# Minibinder design against Chlorobiaceae carboxylesterase 2

Target sequence (possibly one domain of the enzyme): MPRNNTMQLTYLDRPSSSPATPAQLLILLHGYGSNERDLYQIGPYVSDRHRIISVRAPLVLEREMYAWFPLAFTPEGIRVDREEAARARVLLCDFLREITRTHLPEGGKPWLMGFSQGAVMSYLAALNEPGLVSGVIALSGQLPDNAEELNLQHDHFRKLPFLVMHGTYDDVLPVGNGTQAREWLSGNIEDITYHQYGMGHEIIPEQLDQIREWLARKS

Starting design, a 63-residue helical minibinder: MTLDEKADQYLEENPDIKKAVDSEPGLKEYIIARAKKAETDPEKKLKKLFRVYAIIFRGLRPQ

Predicted structure:
């Protein structure tokens, strides 16, 4: 059952099966038109040690379909209202503060794993408030085109580890978005790991093993 | 047939895909426009994009 106590966002909560000391937290951020159950099911495959929090995005598109911020599909392309994206980022960052206070009282910061629009949200959170997170796993995402302008806390941001993964024939967000993120991050952070897979806009089992290994090394 | 007419035919032949695509305003026209820009085989690109976006919008609906 999703939790919605004093938090501004609804979420699913799975305690770790092999809890770390001190506690560790992994936050899952689904893509546009999805919901908190989508990534929740892969949580056990990427970590036994992290508590898994799978967040429902705040904007209701339809029953069981949510988004972080709206997209307008036009023949000229996809349009994003930057103020809507910023509002979503503020909500996410407020949630991260509260979930950290609740589940990491002895210290530490959550890890983020986002898919598609959830990966964009992960980048926005890390760029705007690098002190709130331990690191980012960005799956089939896109680095914000104003990342340079957003990176105002560079000394903290540069220390965050990133794992970036992308499908070579992704028809939703072309693989160039993944390689552009790799290129920019390589000039702006100390610890970037990048993988490509022969897949579309999706997550495949091979990725889960690599995410598990990466997260174990960095956590 | 124009690519627009092929899109309409494909969606009528695939009602579940049509339902998913129609549920998002502007998505059909966006997909058609993307397919028109394909360097090879716009009809194949069109059908692939319809299937990809239908999966995104269908796979999470409650039973």
């Amino acid at each position: 059952m999703p939790r919605n106590n004093t938090m501004q966002l609804t979420y699913l909560d799975r305690p770790s099966s092999s809890p770390a000391t001190p506690a560790q937290l992994l936050i899952l951020l689904h893509g546009y038109g999805s919901n908190e159950r989508d990534l929740y099911q892969i949580g056990p495959y990427v970590s036994d040690r992290h508590r898994i929090i799978s967040v429902r995005a705040p904007l209701v598109l339809e029953r069981e379909m949510y988004a972080w911020f709206p997209l307008a599909f036009t023949p000229e392309g996809i349009r994003v209202d930057r103020e809507e994206a910023a509002r979503a980022r503020v909500l996410l960052c407020d949630f991260l503060r509260e979930i950290t206070r609740t589940h990491l009282p002895e210290g530490g910061k959550p890890w983020l794993m986002g898919f598609s629009q959830g990966a964009v949200m992960s980048y926005l959170a890390a760029l705007n408030e690098p002190g709130l997170v331990s690191g980012v796993i960005a799956l089939s995402g896109q680095l914000p085109d104003n990342a340079e302008e957003l990176n105002l806390q560079h000394d903290h941001f540069r220390k965050l580890p990133f794992l970036v993964m992308h499908g070579t024939y992704d028809d939703v967000l072309p693989v160039g978005n993944g390689t552009q993120a790799r290129e920019w991050l390589s000039g702006n952070i100390e610890d970037i790991t990048y993988h490509q897979y022969g897949m579309g806009h999706e997550i495949i089992p091979e990725q889960l093993d690599q995410i598990r290994e990466w997260l174990a090394r960095k956590s | 047939m124009t690519l627009d007419e092929k899109a309409d035919q494909y969606l009528e032949e695939n009602p579940d895909i049509k339902k998913a695509v129609d549920s998002e305003p502007g998505l059909k026209e966006y997909i058609i426009a993307r397919a028109k820009k394909a360097e090879t085989d716009p009809e194949k690109k069109l059908k692939k994009l319809f299937r990809v976006y239908a999966i995104i919008f269908r796979g999470l609906r409650p039973q």

The site on carboxylesterase 2 consisted mostly of strands and loops. Binder helix 3 lay against target F73, T74, P75, G77 and I78. Binder helix 4 ran from target D171 and V172 past H201 to Y32 and M65, with binder K45 and K48 forming salt bridges to D171. All structures and binding outcomes described here were computed, and none was measured.

Variant 1. In terms of predicted binding, Y30V+P62Y made the binder far inferior to the starting design. Binder Y30, in helix 3, had rested against target F73, T74, G77 and I78, while P62, near the binder's C terminus, had touched target E64. The variant could not be placed reliably on the target. Valine probably could not cover the surface that the tyrosine ring had, although the effects of the two mutations were not separated.

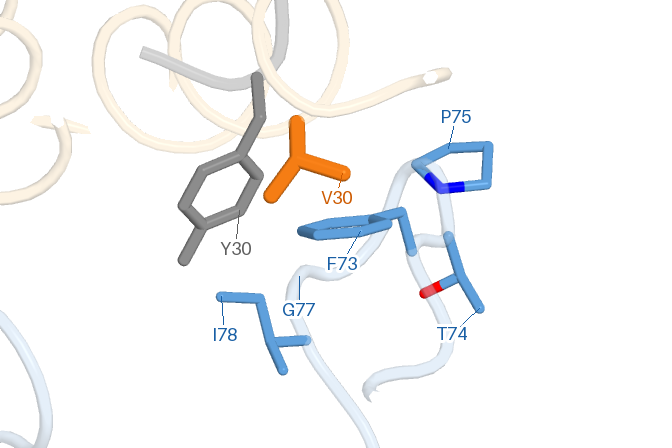
Y30V beside target F73, T74, P75, G77 and I78, with the old side chain in gray, the new one in orange and target residues in blue. In every panel, a dashed line is a polar contact in that particular model; the description keeps to bonds found in a majority of the models.

Variant 2. Upon Y53W, the complex was predicted to form more readily than with the starting design. In binder helix 4, tyrosine had contacted only target V172, whereas tryptophan also reached F73 and I78. The larger ring plausibly helped by bridging two hydrophobic parts of the site. Binder E24 lost its packing against target Y32, but Y53W was carried forward.

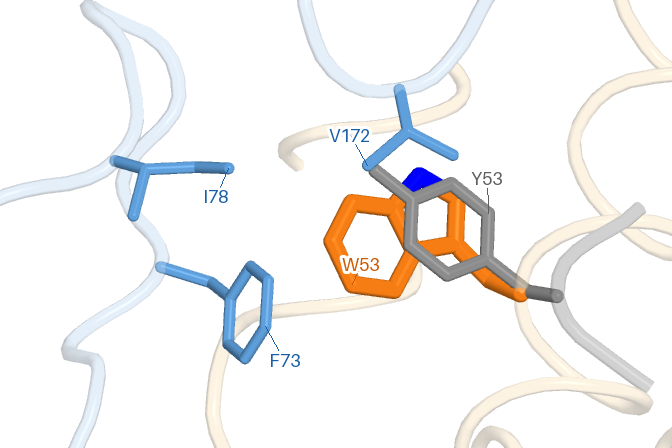
Y53W with target F73, I78 and V172.

Variant 3. Computationally, the binder carrying P25E bound very unfavorably compared with the best design so far. Binder P25, in the loop before helix 3, had only grazed target F73, and the variant had no dependable binding position. So slight a contact did not explain the result. Losing the rigid proline, or placing a second negative charge beside binder E24, may have unsettled the loop in this sequence.

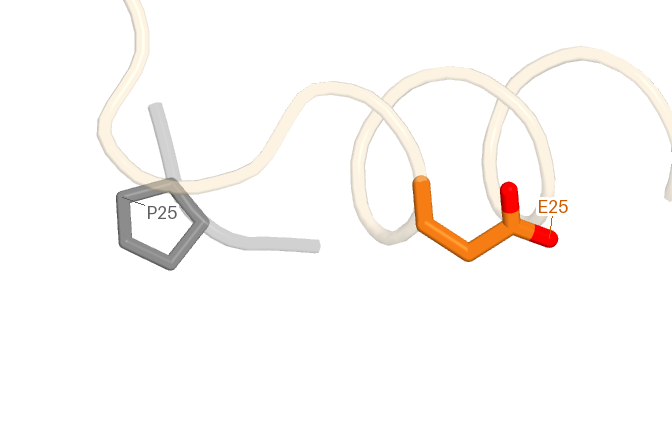
P25E, with the variant laid onto the earlier design's pose.

Variant 4. L27I+Y30Q left the binder much weaker in modelled binding than the best design so far. Both helix 3 residues had leaned on target F73, with binder Y30 also covering target T74, G77 and I78. No convincing complex emerged afterwards. Isoleucine branches closer to the backbone than leucine, and glutamine is polar and has no ring, so either could have spoiled the fit.

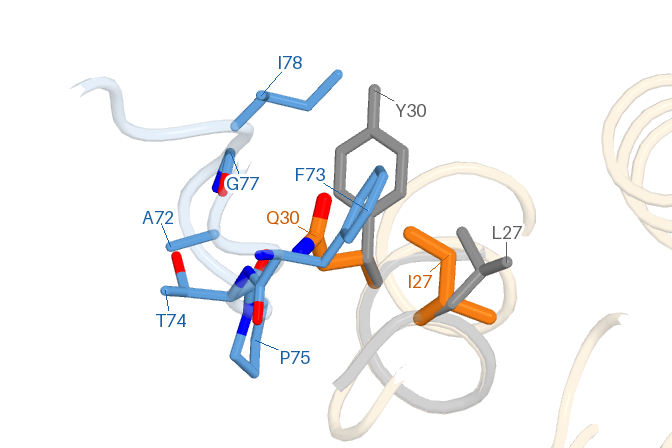
L27I+Y30Q superimposed on the earlier design's pose, with target A72, F73, T74, P75, G77 and I78.

Variant 5. With V52L, the complex was expected to form less readily. In binder helix 4, valine had only brushed target V172, while leucine pressed against both D171 and V172. Binder R34 gained a salt bridge to target D171 and contact with P174, and binder W53 reached target L71. However, binder K48 stopped packing against target D171, as did binder I56 against target V172. The longer side chain may have crowded its helix neighbors out of more useful contacts.

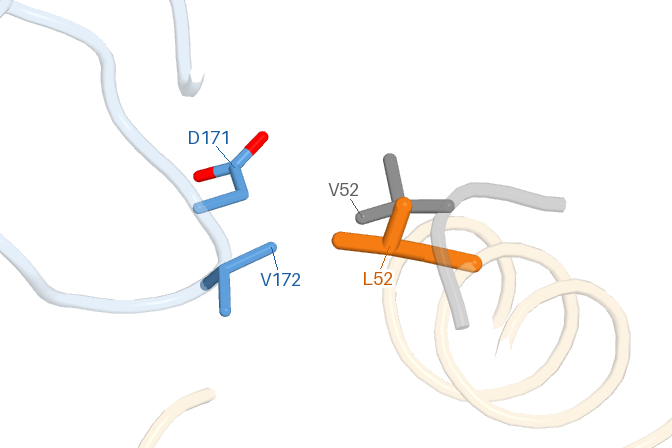
V52L with target D171 and V172.

Variant 6. In the computation, the binder carrying Y30I+K48R bound far less favorably than the best design so far. Binder Y30 had covered the patch around target F73, and binder K48 had both packed against target D171 and paired with its charge. The variant's placement was too uncertain to assign contacts. Since arginine keeps the positive charge, the missing ring was the likelier cause, but neither mutation was tried alone.

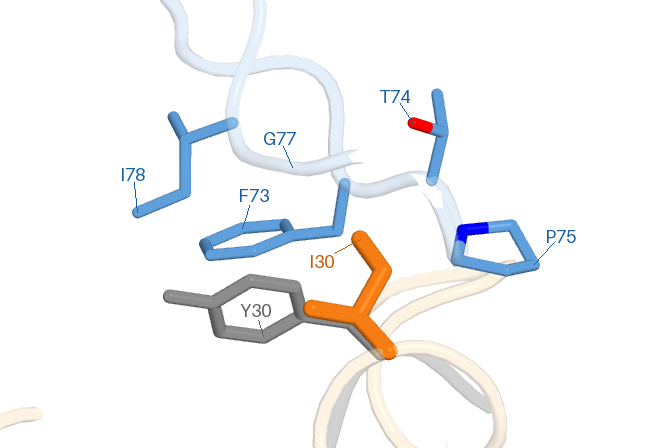
Y30I laid onto the earlier design's pose, with target F73, T74, P75, G77 and I78.

Variant 7. For binding the target, L27A was predicted to be far inferior to the best design so far. Binder L27 had sat against target F73, and with alanine there the binder found no reliable position. A lone methyl group probably could not reach the phenyl ring, leaving a gap in the hydrophobic packing.

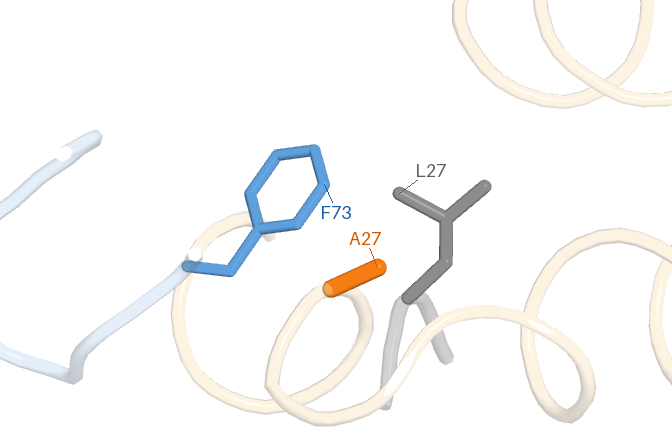
L27A with target F73.

Variant 8. Upon Y30L, the modelled complex formed far less readily. The tyrosine's contacts with target F73, T74, G77 and I78 gave way to no well-defined interface. This single mutation showed that replacing binder Y30 could be damaging by itself. Hydrophobicity alone seemed insufficient, perhaps because a flat ring suits the backbone exposed around a glycine better than a branched chain does.

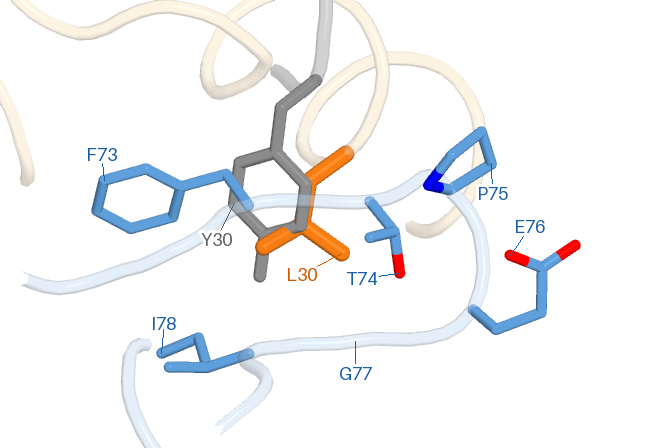
Y30L with the target stretch from F73 to I78.

Variant 9. Computationally, the binder carrying L49H bound much less favorably than the best design so far. Binder L49, in helix 4, had packed against target D171, and the variant could not be docked with any certainty. Although histidine can hydrogen-bond to aspartate, the position apparently depended on leucine's shape or nonpolar character.

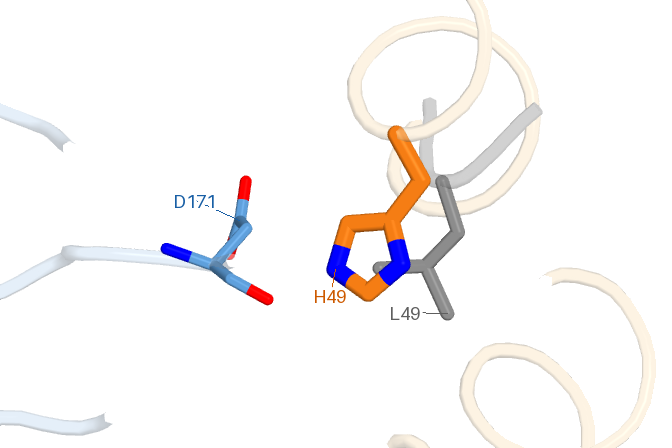
L49H with target D171.

Variant 10. In predicted binding, E24Q made the binder superior to the best design so far. This binder loop residue hydrogen-bonded to target Y32 and lay against F73 both before and after, so the contacts did not explain the gain. Removing a negative charge beside two aromatic rings may have lowered the cost of shedding water. E24Q was kept along with Y53W.

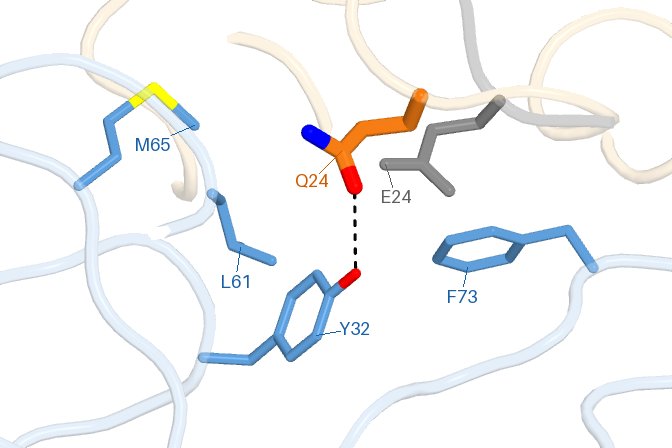
E24Q with target Y32, L61, M65 and F73.

Variant 11. With L3I+V52T, the complex was predicted to form about as readily as before. Binder position 3, in helix 1, had no lasting target contact with either side chain. Threonine at binder position 52 only skimmed target V172, as valine had, and its similar size probably avoided crowding. Neither mutation was kept.

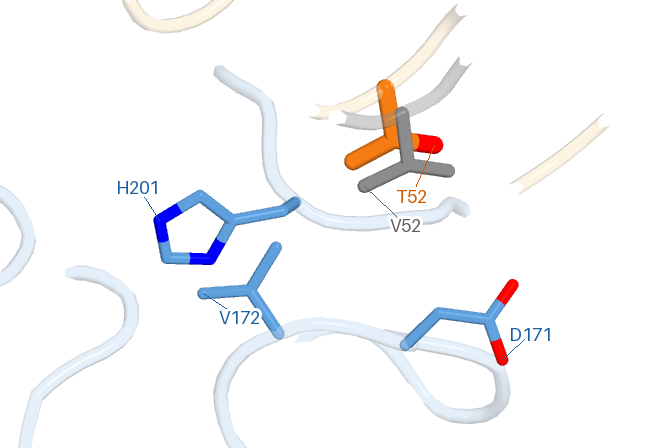
V52T with target D171, V172 and H201.

Variant 12. As modelled, the binder carrying the reversion W53Y bound comparably to the best design so far. Tyrosine retained the contact with target V172 but gave up F73 and I78. Tryptophan's extra reach thus seemed to matter less with binder Q24 present than it had in variant 2, for reasons the contacts did not reveal. W53 stayed in the design.

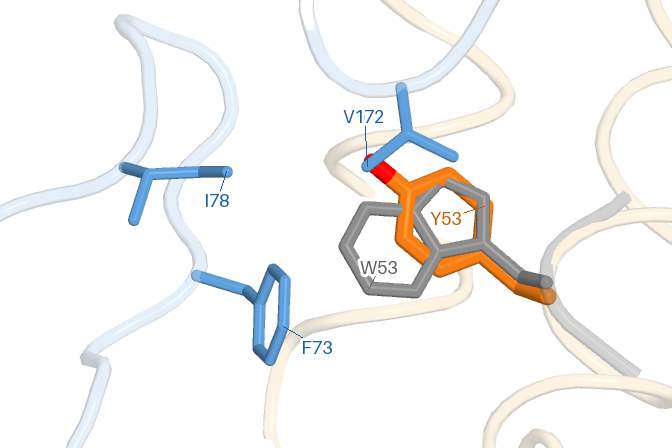
W53Y with target F73, I78 and V172.

Variant 13. L3I+W53Y put the binder on par with the best design so far in computed binding. Binder I3 made no steady contact with the target, and binder Y53 again met target V172 alone. This agreed with the two preceding variants, and neither mutation was adopted.

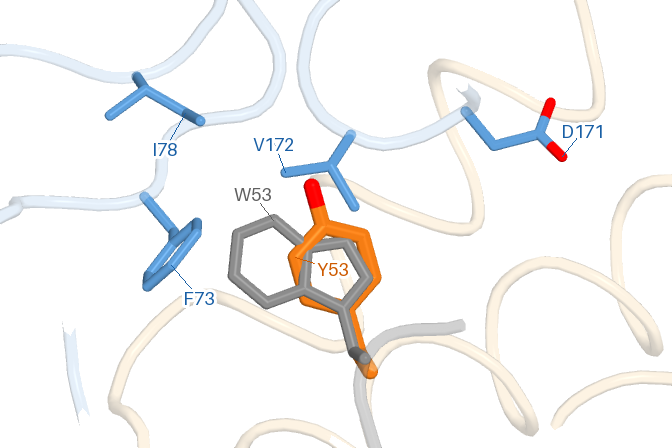
W53Y with target F73, I78, D171 and V172.

Variant 14. Upon T40E+F57L, the complex was predicted to form more readily. Binder loop position 40 had no persistent target contact before or after. In helix 4, binder L57 kept phenylalanine's contacts with target Y32 and M65 but not G33, and binder Q24 gained packing against target Y32. The smaller leucine may have let the binder settle around that tyrosine, though a contribution from T40E could not be excluded. Both mutations were carried forward.

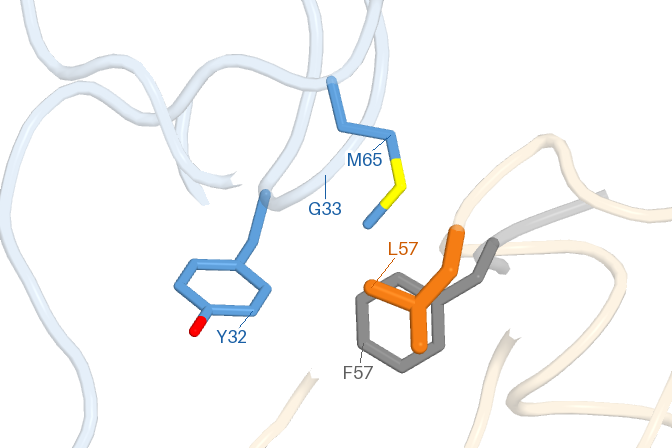
F57L with target Y32, G33 and M65.

Variant 15. Computationally, the binder carrying R34N+W53F bound very unfavorably compared with the best design so far. Binder R34, in helix 3, had hydrogen-bonded to the backbone of target D171, whereas the shorter asparagine made no stable contact. Binder F53 touched target V172 but no longer F73 or I78. Tyrosine had given up those same contacts at little cost in variant 12, which pointed toward R34N without isolating it.

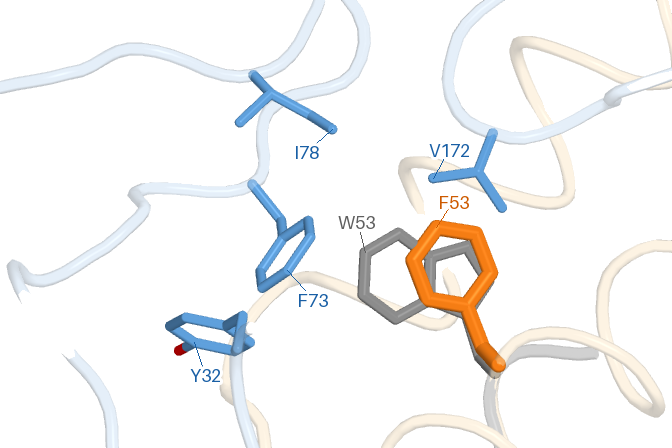
W53F with target Y32, F73, I78 and V172.

Variant 16. In terms of predicted binding, P25E left the binder level with the best design so far. Glutamate, like proline, made only glancing contact with target F73, and it was not kept. The same mutation had been very damaging in variant 3. One possible reason was that neighboring binder position 24 had since lost its charge, although T40E and F57L had also been added.

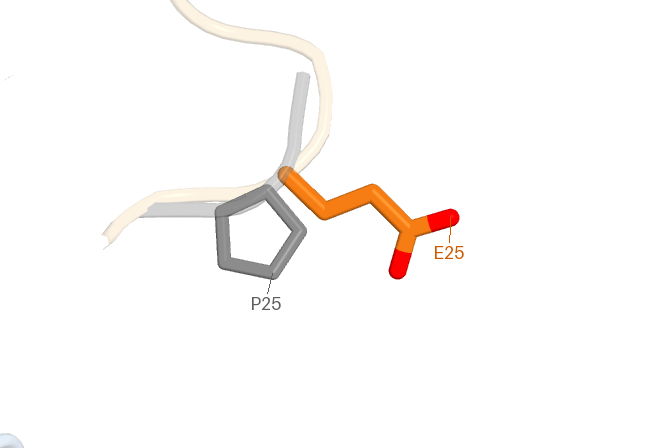
Close-up of P25E.

The best design overall was variant 14, with this sequence: MTLDEKADQYLEENPDIKKAVDSQPGLKEYIIARAKKAEEDPEKKLKKLFRVWAIILRGLRPQ

It carried E24Q+T40E+Y53W+F57L and was predicted to bind far better than the starting design, with a confidently modelled interface. In that complex, binder S23 also touched target E62, binder R58 lay against target S34, and binder R58 and R61 both formed salt bridges to target D38. No variant tested these contacts directly.

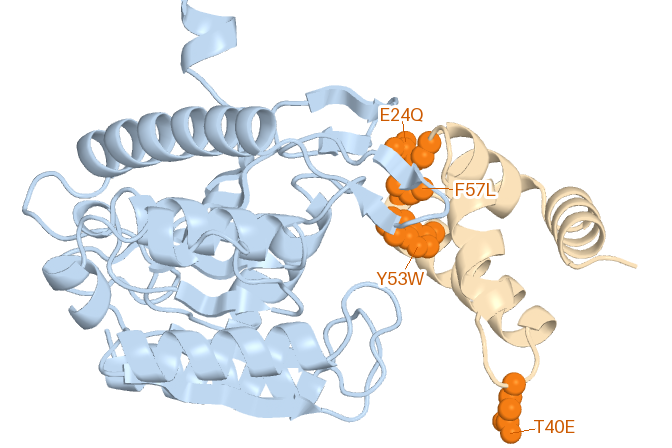
The whole final complex, with the target in pale blue, the binder in pale orange and side chains that differ from the start as orange spheres.

The predictions favored a binder that covered the patch around target F73 with leucine at position 27 and tyrosine at 30. Around target D171, they favored keeping binder L49 and probably R34, alongside the salt bridges from binder K45 and K48. Near target Y32, they favored a neutral hydrogen-bonding glutamine at binder position 24 and leucine at 57, the latter tested only with T40E. Tryptophan at binder position 53 linked target F73 and I78 to V172, although tyrosine did about as well once Q24 was present.

The predictions disfavored the nonaromatic replacements tried at binder position 30, alanine at 27, histidine at 49 and the pair R34N+W53F. Less strongly, they disfavored leucine at 52, where a valine-sized side chain sufficed. Proline was the safer choice at binder position 25, since tolerance of glutamate there depended on the rest of the sequence.